The target is probable plastid-lipid-associated protein 5, chloroplastic, from Arabidopsis thaliana.

Target sequence: IQAVFSFPPRNGGAEKRKQLKHELVEAIEPLERGATASPDDQLLIDQLARKVEAVNPTKEPLKSDLINGKWELIYTTSAAILQAKKPRFLRSLTNYQCINMDTLKVQRMETWPFYNSVTGDLTPLNSKTVAVKLQVFKILGFIPVKAPDGTARGELEITYVDEELRISRGKGNLLFILKMFDPTYRIPL

Starting nanobody, with both chains numbered sequentially: QVQLVETGGGLVQPGGSLRLSCTASGFDFGDHLDNWVRQAPGKGLEWLSGIDQSGSSTSYADSVKGRFTISRDNAKNTLYLQMNSLQPDDTAVYFCARIVIDVEDPIGAFDTYWGQGTQVTVSS

Predicted starting complex, target first:
């Protein structure tokens, strides 16, 4: 009886991950970052996101250098970020969410038309969850406004991260899906 | 819809005092960070002071700390700036600005709304 060698599938986990990420990103594409998503669309995106989270290559996201940098928001369930109450031309063109775990900083940045940003401090609660405290708002791209001590915010859970994609979750059904934009960006001190 | 209206500006002598008010209307419930910002003649915008929605936490720019006091009366939807020991270089248009922070976003997505401004002139 001849022995049969069975090679394990090369990069089988990586190919499944690539396919699941592609399906997620493709489903997001027509949704204008989530602004036009129906409740059924939101359920589909959540299901696809959970499949990607199940194959997360990073067990401790907050200890990985992959988390650091400037991430571009491609989908969210947050009504405030989507700015649906504004005329489309007044909505932010691009929304970035930046993380630096070496300095424990987070930053949200909007671009055109208003260039608003906010920077906060992170407190790790475990290997994937951070508490956020807001520190400085920047209005019109240049006016710094100190946050009073009473502006502590909620928690952000990093449920997936690799070189290209990040998934984060907040309270309730709050979901953020981001693509890597600049892995070398570091939030100014 | 949303509106912020400043009142209380005027002419005052050096060393004098003035109280500015800003009345808010039309805002949905949310986390509000209310601020005073001024623009002196020929200068850019300068942030002066901020106060959280409860009124319990405040912040001040170094240039006005000890002379200006921010406060709010939530029953009247009104923000105040008490300005004491005024000097000629405090002459400016004073604006209130409301940062409306999304309570559900852990990173604090926000919008900013501005009043029309009120003139303060400190002169002999």

All structures and binding changes described here are computed predictions, unconfirmed by measurement.

What do the binder edits Leu33→Ile, Asp52→Ile and Glu104→Ser do to the starting design?

Prediction: The design is expected to be a far stronger binder and becomes the best so far. In CDR2, Ile52 keeps the aspartate's contact with target Pro148 and adds Gly150, while Ile33 in CDR1 adds target Thr151. Position 104 in CDR3 stays peripheral. A nonpolar side chain plausibly suits the proline ring better than a carboxylate does, though no edit is isolated.

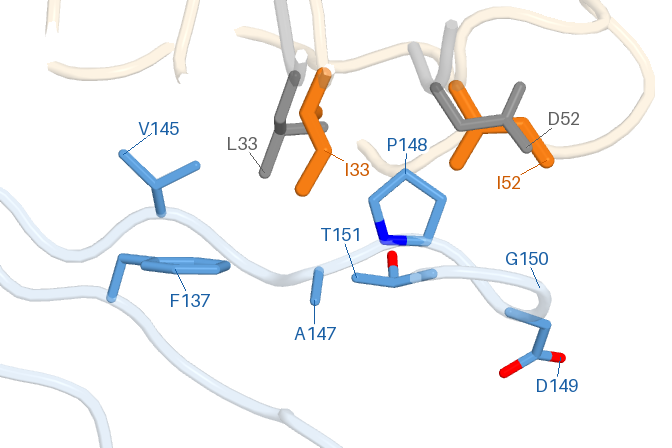
Leu33→Ile and Asp52→Ile near target Pro148, Gly150 and Thr151, with old side chains gray, new ones orange and target residues blue. Here and below, any dashes link polar atoms that lie close in one sampled model; the text counts only contacts that most of the models share.

How do Ile52→Asn, Ser104→Glu and Asp111→Glu affect the best design so far?

Prediction: The effect is probably negative, and the edits are dropped. Asn52 forms a hydrogen bond to the backbone of target Asp149 but gives up Gly150. Glu104 only grazes the target, and Glu111 in CDR3 preserves the salt bridge to target Lys86. The new hydrogen bond may not repay the lost packing.

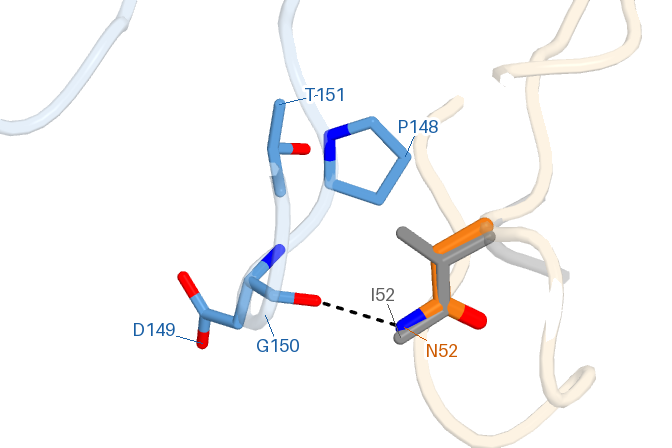
Ile52→Asn beside target Pro148, Asp149 and Gly150.

What happens with Asp105→Asn, Pro106→Glu, Ile107→Leu and Phe110→Tyr, all in CDR3?

Prediction: This design is far inferior by the score, with no reliable bound arrangement. Previously, Pro106 rested against target Leu156 and Phe176, and Phe110 against target Val118 and Phe137. Adding charge or polarity to those hydrophobic patches could be costly, but there are no new contacts to check.

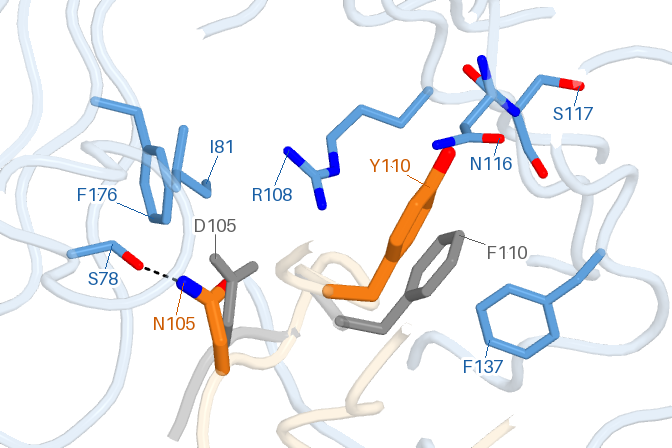
Phe110→Tyr and Asp105→Asn with target Ser78, Asn116, Phe137 and Phe176.

What follows from Ser56→Gly, Ile99→Leu, Ile107→Leu and Asp111→Glu?

Prediction: The design is predicted to bind better, and all four edits carry forward. Leu107 trades target Leu156 for Val132 while staying against Gln97, Val106 and Arg108. Leu99 in CDR3 holds target Phe137 and Ile139 but leaves Val145. Glu111 keeps its salt bridge, Gly56 makes no lasting contact, and binder Asp62 now pairs with target Lys146. The gain could reflect subtle shape matching or that added charge pair.

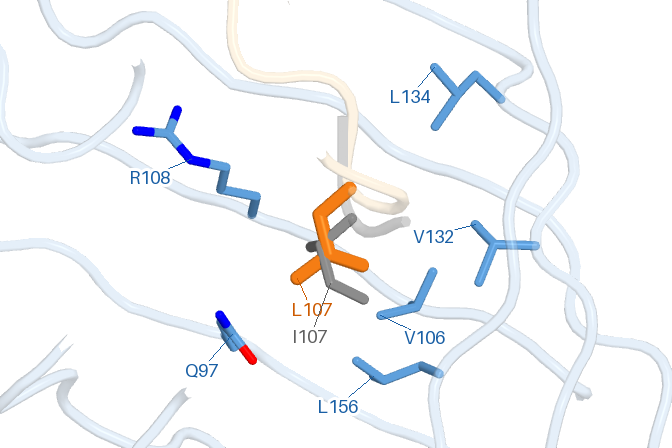
Ile107→Leu among target Val106, Val132 and Leu156.

How does a design with Ile33→Leu, Ile52→Asn, Leu99→Ile and Leu107→Ile compare?

Prediction: It is expected to be a much weaker binder. Three edits restore starting residues: Leu33 adds target Ala147, Ile99 regains target Val145, and Ile107 returns from target Val132 to Leu156. Asn52 again exchanges target Gly150 for a bond to the Asp149 backbone. It is the only change in polarity and so a suspect, though the reversions may contribute.

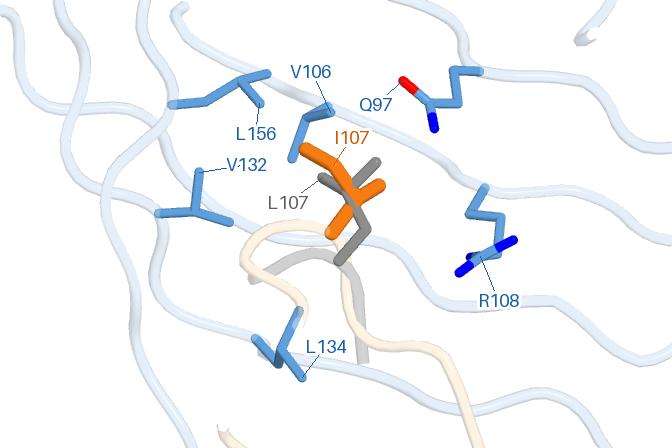
Leu107→Ile with target Gln97, Arg108, Val132 and Leu156.

What is the effect of Leu99→Ile, Val103→Pro and Glu111→Asp?

Prediction: Computed binding is about the same, so the best design so far stands. Ile99 picks up target Val145, Asp111 still pairs with target Lys86, and CDR3 position 103 has no steady partner either way. Unless the effects cancel, these sites tolerate such exchanges.

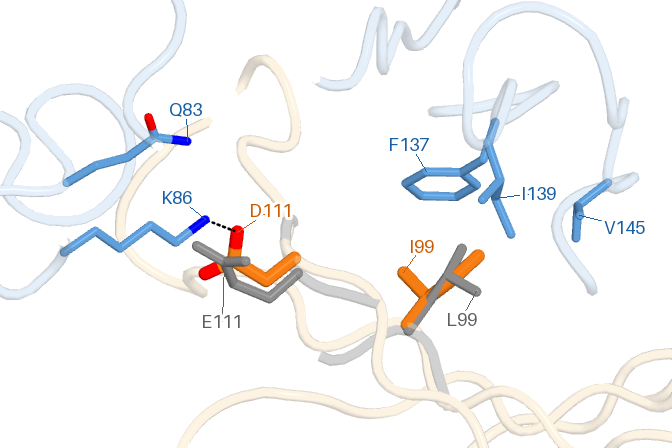
Leu99→Ile and Glu111→Asp with target Lys86, Phe137 and Val145.

What comes of Asp31→Tyr, His32→Tyr and Val103→Ala?

Prediction: The effect is slightly positive, and the edits are kept. In CDR1, Asp31 only brushed target Ala152, whereas Tyr31 lies against Thr151 and Ala152 and hydrogen-bonds to the latter's backbone. Binder positions 32 and 103 have no stable contacts before or after, so the longer reach of Tyr31 is the likeliest explanation.

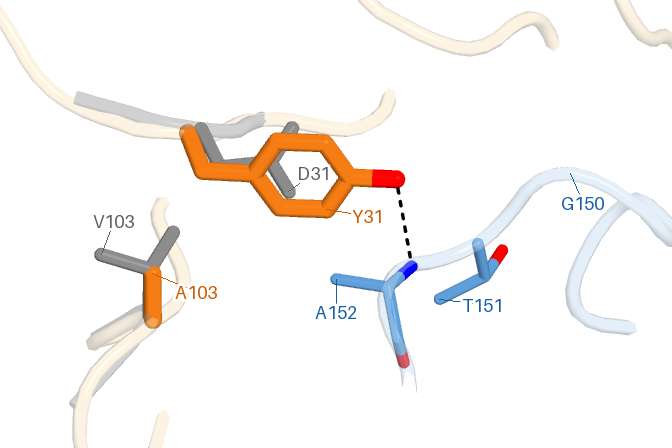
Asp31→Tyr and Val103→Ala with target Gly150, Thr151 and Ala152.

Where do Ile33→Leu, Leu99→Ile, Ser104→Glu and Glu111→Asp leave the design?

Prediction: It is roughly level by the score and is not adopted. Glu104 forms a salt bridge to target Lys171 that serine could not, and Ile99 adds target Val145. Positions 33 and 111 keep their partners, while Tyr31 shifts its backbone bond from target Ala152 to Gly150. An extra salt bridge need not bring a net gain, perhaps because water already satisfies exposed charges.

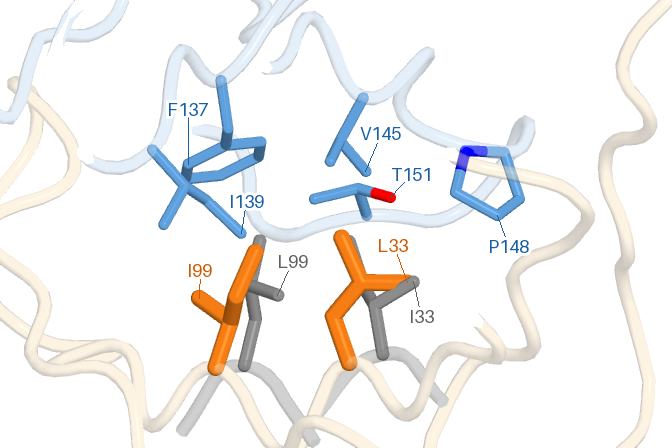
Leu99→Ile and Ile33→Leu near target Phe137, Val145 and Pro148.

What do Ile33→His, Ile101→Trp, Ala109→Trp and Phe110→Tyr produce?

Prediction: The design is predicted to bind far worse, and it docks differently. In CDR3, Trp109 spreads over target Asn116, Val118 and Phe137, where Phe110 used to sit, and Tyr110 moves toward target Val145 and Lys146. Trp101 reaches target Pro148, which position 33 abandons along with Phe137. The large rings touch more of the target but seem to displace a better fit.

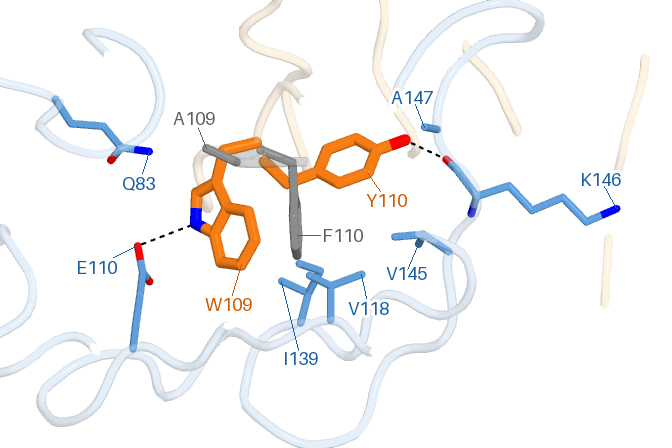
Phe110→Tyr and Ala109→Trp with target Glu110, Val118, Val145 and Lys146.

How does the design respond to Tyr31→Asp, Ile52→Asn and Thr112→Val?

Prediction: A weaker binder is expected. Asp31 loses the tyrosine's hold on target Thr151 and Ala152, and Asn52 loses target Gly150. In CDR3, Val112 meets target Ile139 just as threonine did. Poorer coverage of the target loop around Gly150 is the likely cost.

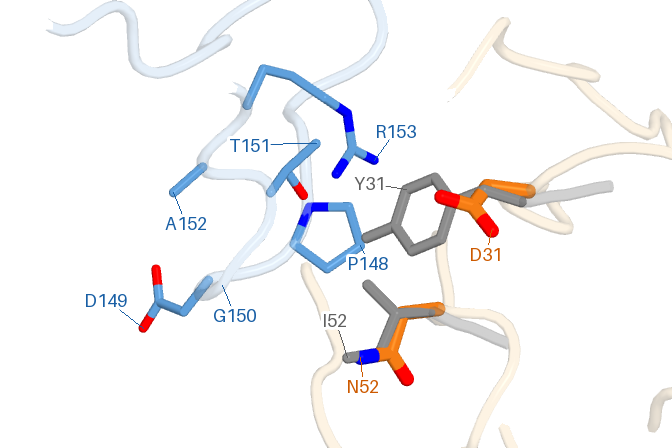
Ile52→Asn and Tyr31→Asp along the target stretch from Pro148 to Arg153.

What about Asp28→Thr, Ile33→Leu and Thr112→Val?

Prediction: This design is slightly superior by the score and becomes the best so far. Thr28 in CDR1 has no steady contact, Leu33 retains target Phe137 and Pro148, and Val112 retains target Ile139. Tyr31 gains a bond to the backbone of target Gly150. Valine may suit its nonpolar neighbor, but the edited residues' unchanged contacts do not explain the gain.

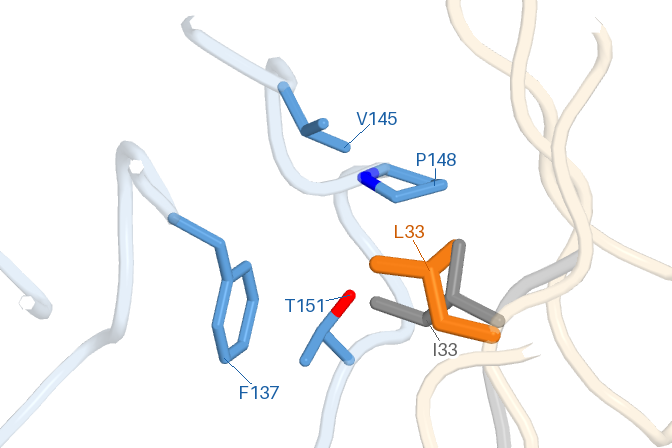
Ile33→Leu near target Phe137 and Pro148.

What results from Asn35→Phe, Ser57→Thr and Leu107→Tyr?

Prediction: The effect is strongly negative. Phe35 in CDR1 settles against target Val145, Thr57 in CDR2 adds target Pro148, and Tyr107 hydrogen-bonds to target Gln97 and Arg166 while trading Val132 for Leu156. However, binder Ser59 loses its packing against target Lys146 and Pro148, and binder Leu99 leaves Ile139. The added bulk may prevent a close fit elsewhere.

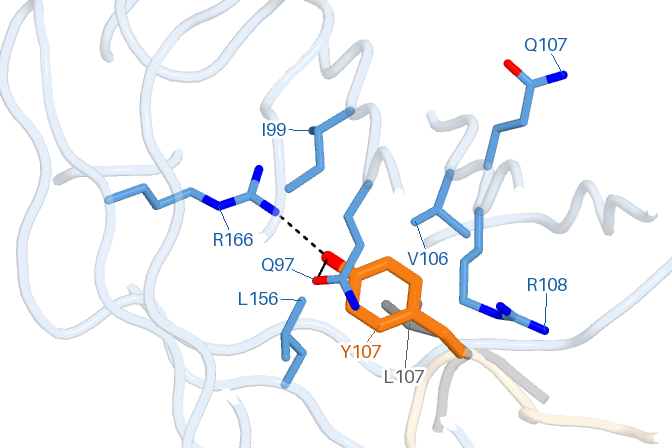
Leu107→Tyr among target Gln97, Val106, Leu156 and Arg166.

How do Tyr31→Asp, Leu33→Ile, Ile52→Asn and Leu99→Ile fare together?

Prediction: Much worse binding is predicted. Asp31 disengages and Asn52 loses target Gly150, although Ile33 and Ile99 add target Thr151 and Val145, respectively. Leucine and isoleucine have both appeared acceptable at 33 and 99, which points toward the polar replacements at 31 and 52.

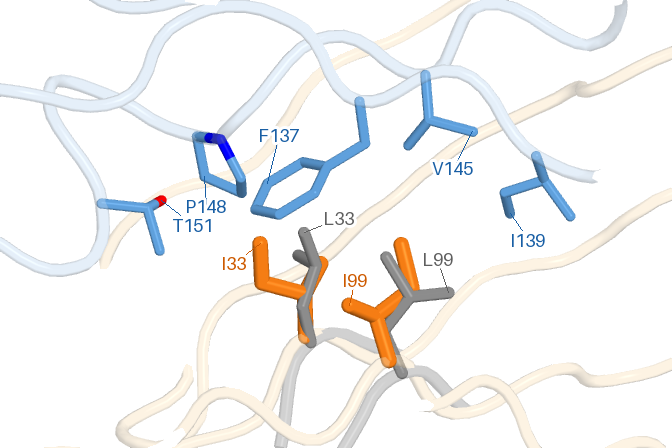
Leu33→Ile and Leu99→Ile with target Phe137, Val145 and Thr151.

What if the edits are Leu33→Lys, Pro106→Met and Phe110→Thr?

Prediction: The design is far inferior by the score and cannot be placed on the target with confidence. Leu33 and Phe110 both touched target Phe137, and Pro106 lay along target Gly154 to Leu156. Plausible causes include a charge on a nonpolar patch, a looser loop without proline and a missing aromatic ring.

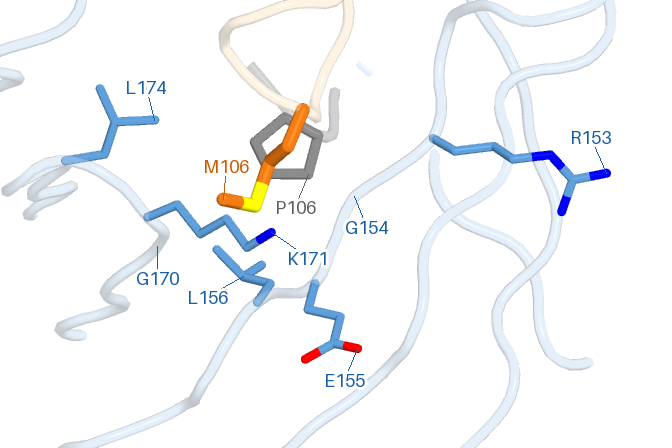
Pro106→Met near target Gly154, Leu156 and Leu174.

What changes with Ile52→Asp, Asp105→Asn and Val112→Thr?

Prediction: This is expected to be a far weaker binder. Asp52 keeps target Pro148 but loses Gly150, and Thr112 only skims target Ile139. Asn105 gains a hydrogen bond to target Ser78, yet binder Tyr31 and Ser59 lose theirs to the backbone of target Gly150 and Lys146. A charge at 52 may unsettle the fit along that stretch.

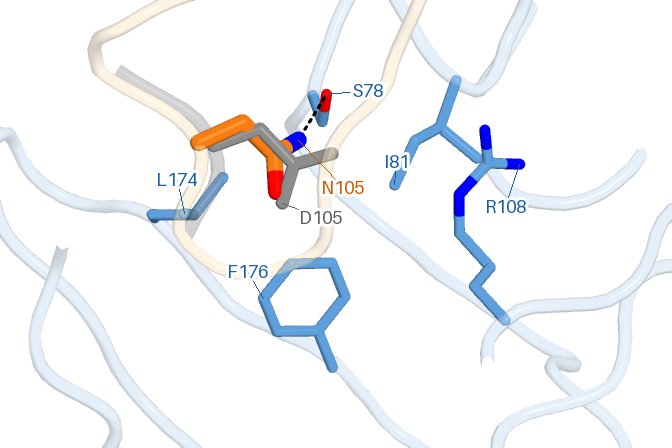
Asp105→Asn with target Ser78, Arg108 and Phe176.

How does the combination Tyr31→Leu, Leu33→Lys, Gly50→Ile and Ile51→Met perform?

Prediction: It has a large negative effect. Leu31 lacks the tyrosine's hydroxyl and loses its contacts, while Lys33 brings a charge beside target Phe137 and Pro148. In CDR2, Met51 makes no lasting contact and Ile50 presses against target Val145 and Pro148. Binder Ser59 loses its hold on target Lys146, so crowding may add to the chemical mismatch.

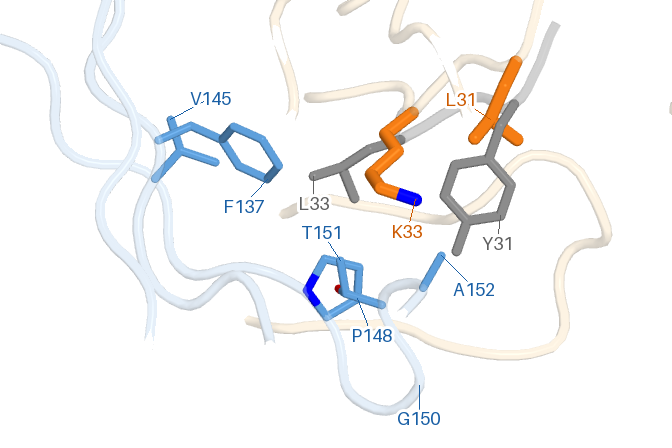
Leu33→Lys and Tyr31→Leu with target Phe137, Pro148 and Thr151.

What is the outcome of Tyr31→Gln, Ser57→Ile and Phe110→Ile?

Prediction: The design is predicted to bind much worse. Gln31 does not hold the target loop, and Ile57 replaces a hydrogen bond to the backbone of target Asp149 with a contact to Pro148. Ile110 keeps target Asn116 and Phe137 but misses Ser117 and Val118, suggesting that it cannot span the surface a ring covers. Any of these losses could matter.

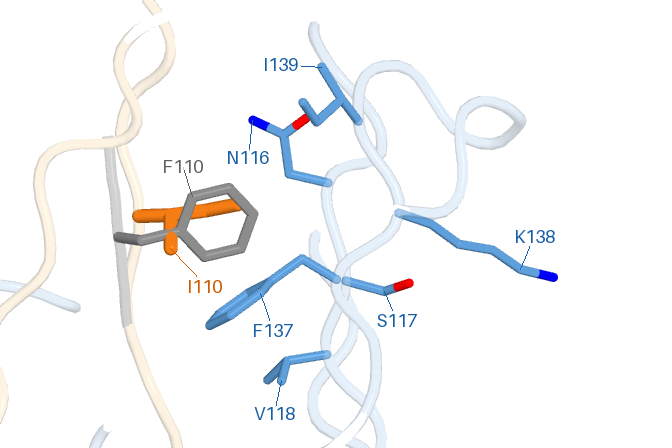
Phe110→Ile with target Asn116, Ser117, Val118 and Phe137.

What do Tyr31→Asp, Ile52→Asp and Pro106→Glu bring?

Prediction: By the score, the design is far inferior. Asp31 swaps the tyrosine's contacts for a salt bridge to target Arg153, and Asp52 scarcely reaches target Pro148. Glu106 bonds to the backbone of target Lys171 but leaves Leu156 and Leu174. The new polar links apparently cannot replace the lost nonpolar contact.

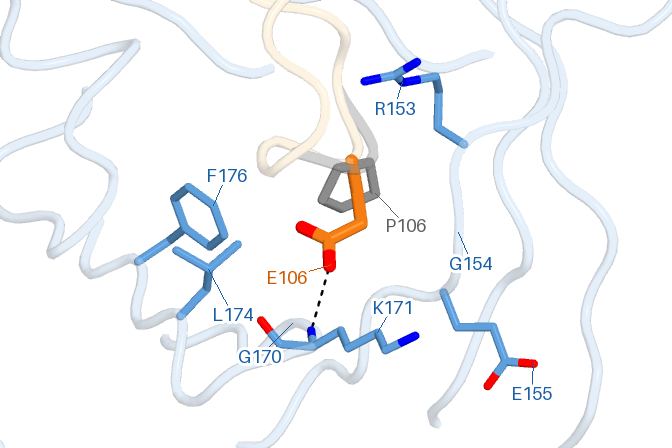
Pro106→Glu near target Gly154, Gly170, Lys171 and Leu174.

The best design overall is the one reached with Asp28→Thr, Ile33→Leu and Thr112→Val. It has a confidently modelled interface and is predicted to bind far better than the start. Position 33 is back to leucine, so its net edits are Asp28→Thr, Asp31→Tyr, His32→Tyr, Asp52→Ile, Ser56→Gly, Ile99→Leu, Val103→Ala, Glu104→Ser, Ile107→Leu, Asp111→Glu and Thr112→Val.

Final sequence: QVQLVETGGGLVQPGGSLRLSCTASGFTFGYYLDNWVRQAPGKGLEWLSGIIQSGGSTSYADSVKGRFTISRDNAKNTLYLQMNSLQPDDTAVYFCARLVIDASDPLGAFEVYWGQGTQVTVSS

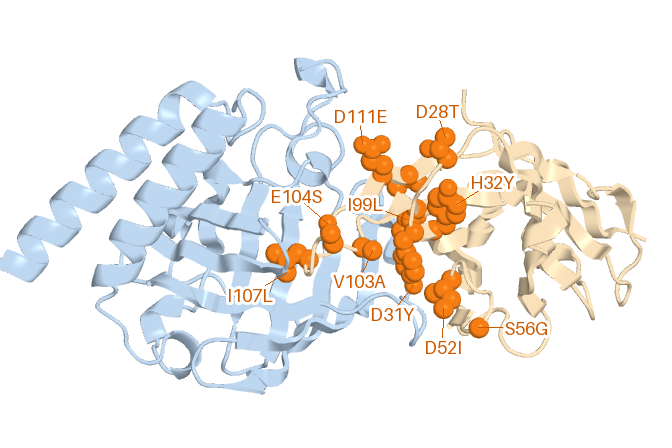
The final complex, with the target pale blue, the binder pale orange and side chains that differ from the start as orange spheres.

Because the edits always came in groups, each position's preference is an inference. Along target Lys146 to Ala152, the predictions favor a binder with isoleucine at 52, tyrosine at 31 and leucine or isoleucine at 33, supported by hydrogen bonds from Ser57 and Ser59 to the target backbone. Framework Leu45, Trp47 and Trp114 cover nearby target Ile143 and Val145.

In CDR3, they favor hydrophobic side chains that fit the target's strands: leucine or isoleucine at 99 against target Phe137 and Ile139, proline at 106 against target Leu156 and Leu174, an aliphatic residue such as leucine at 107 against target Val106, and phenylalanine at 110 across target Val118 and Phe137. Either acidic residue at 111 can pair with target Lys86.

The predictions disfavor designs with asparagine or aspartate at binder position 52, charge at 33 or 106, replacements for Phe110, or added bulk at 35, 50, 101, 107 and 109, even when those changes create new contacts.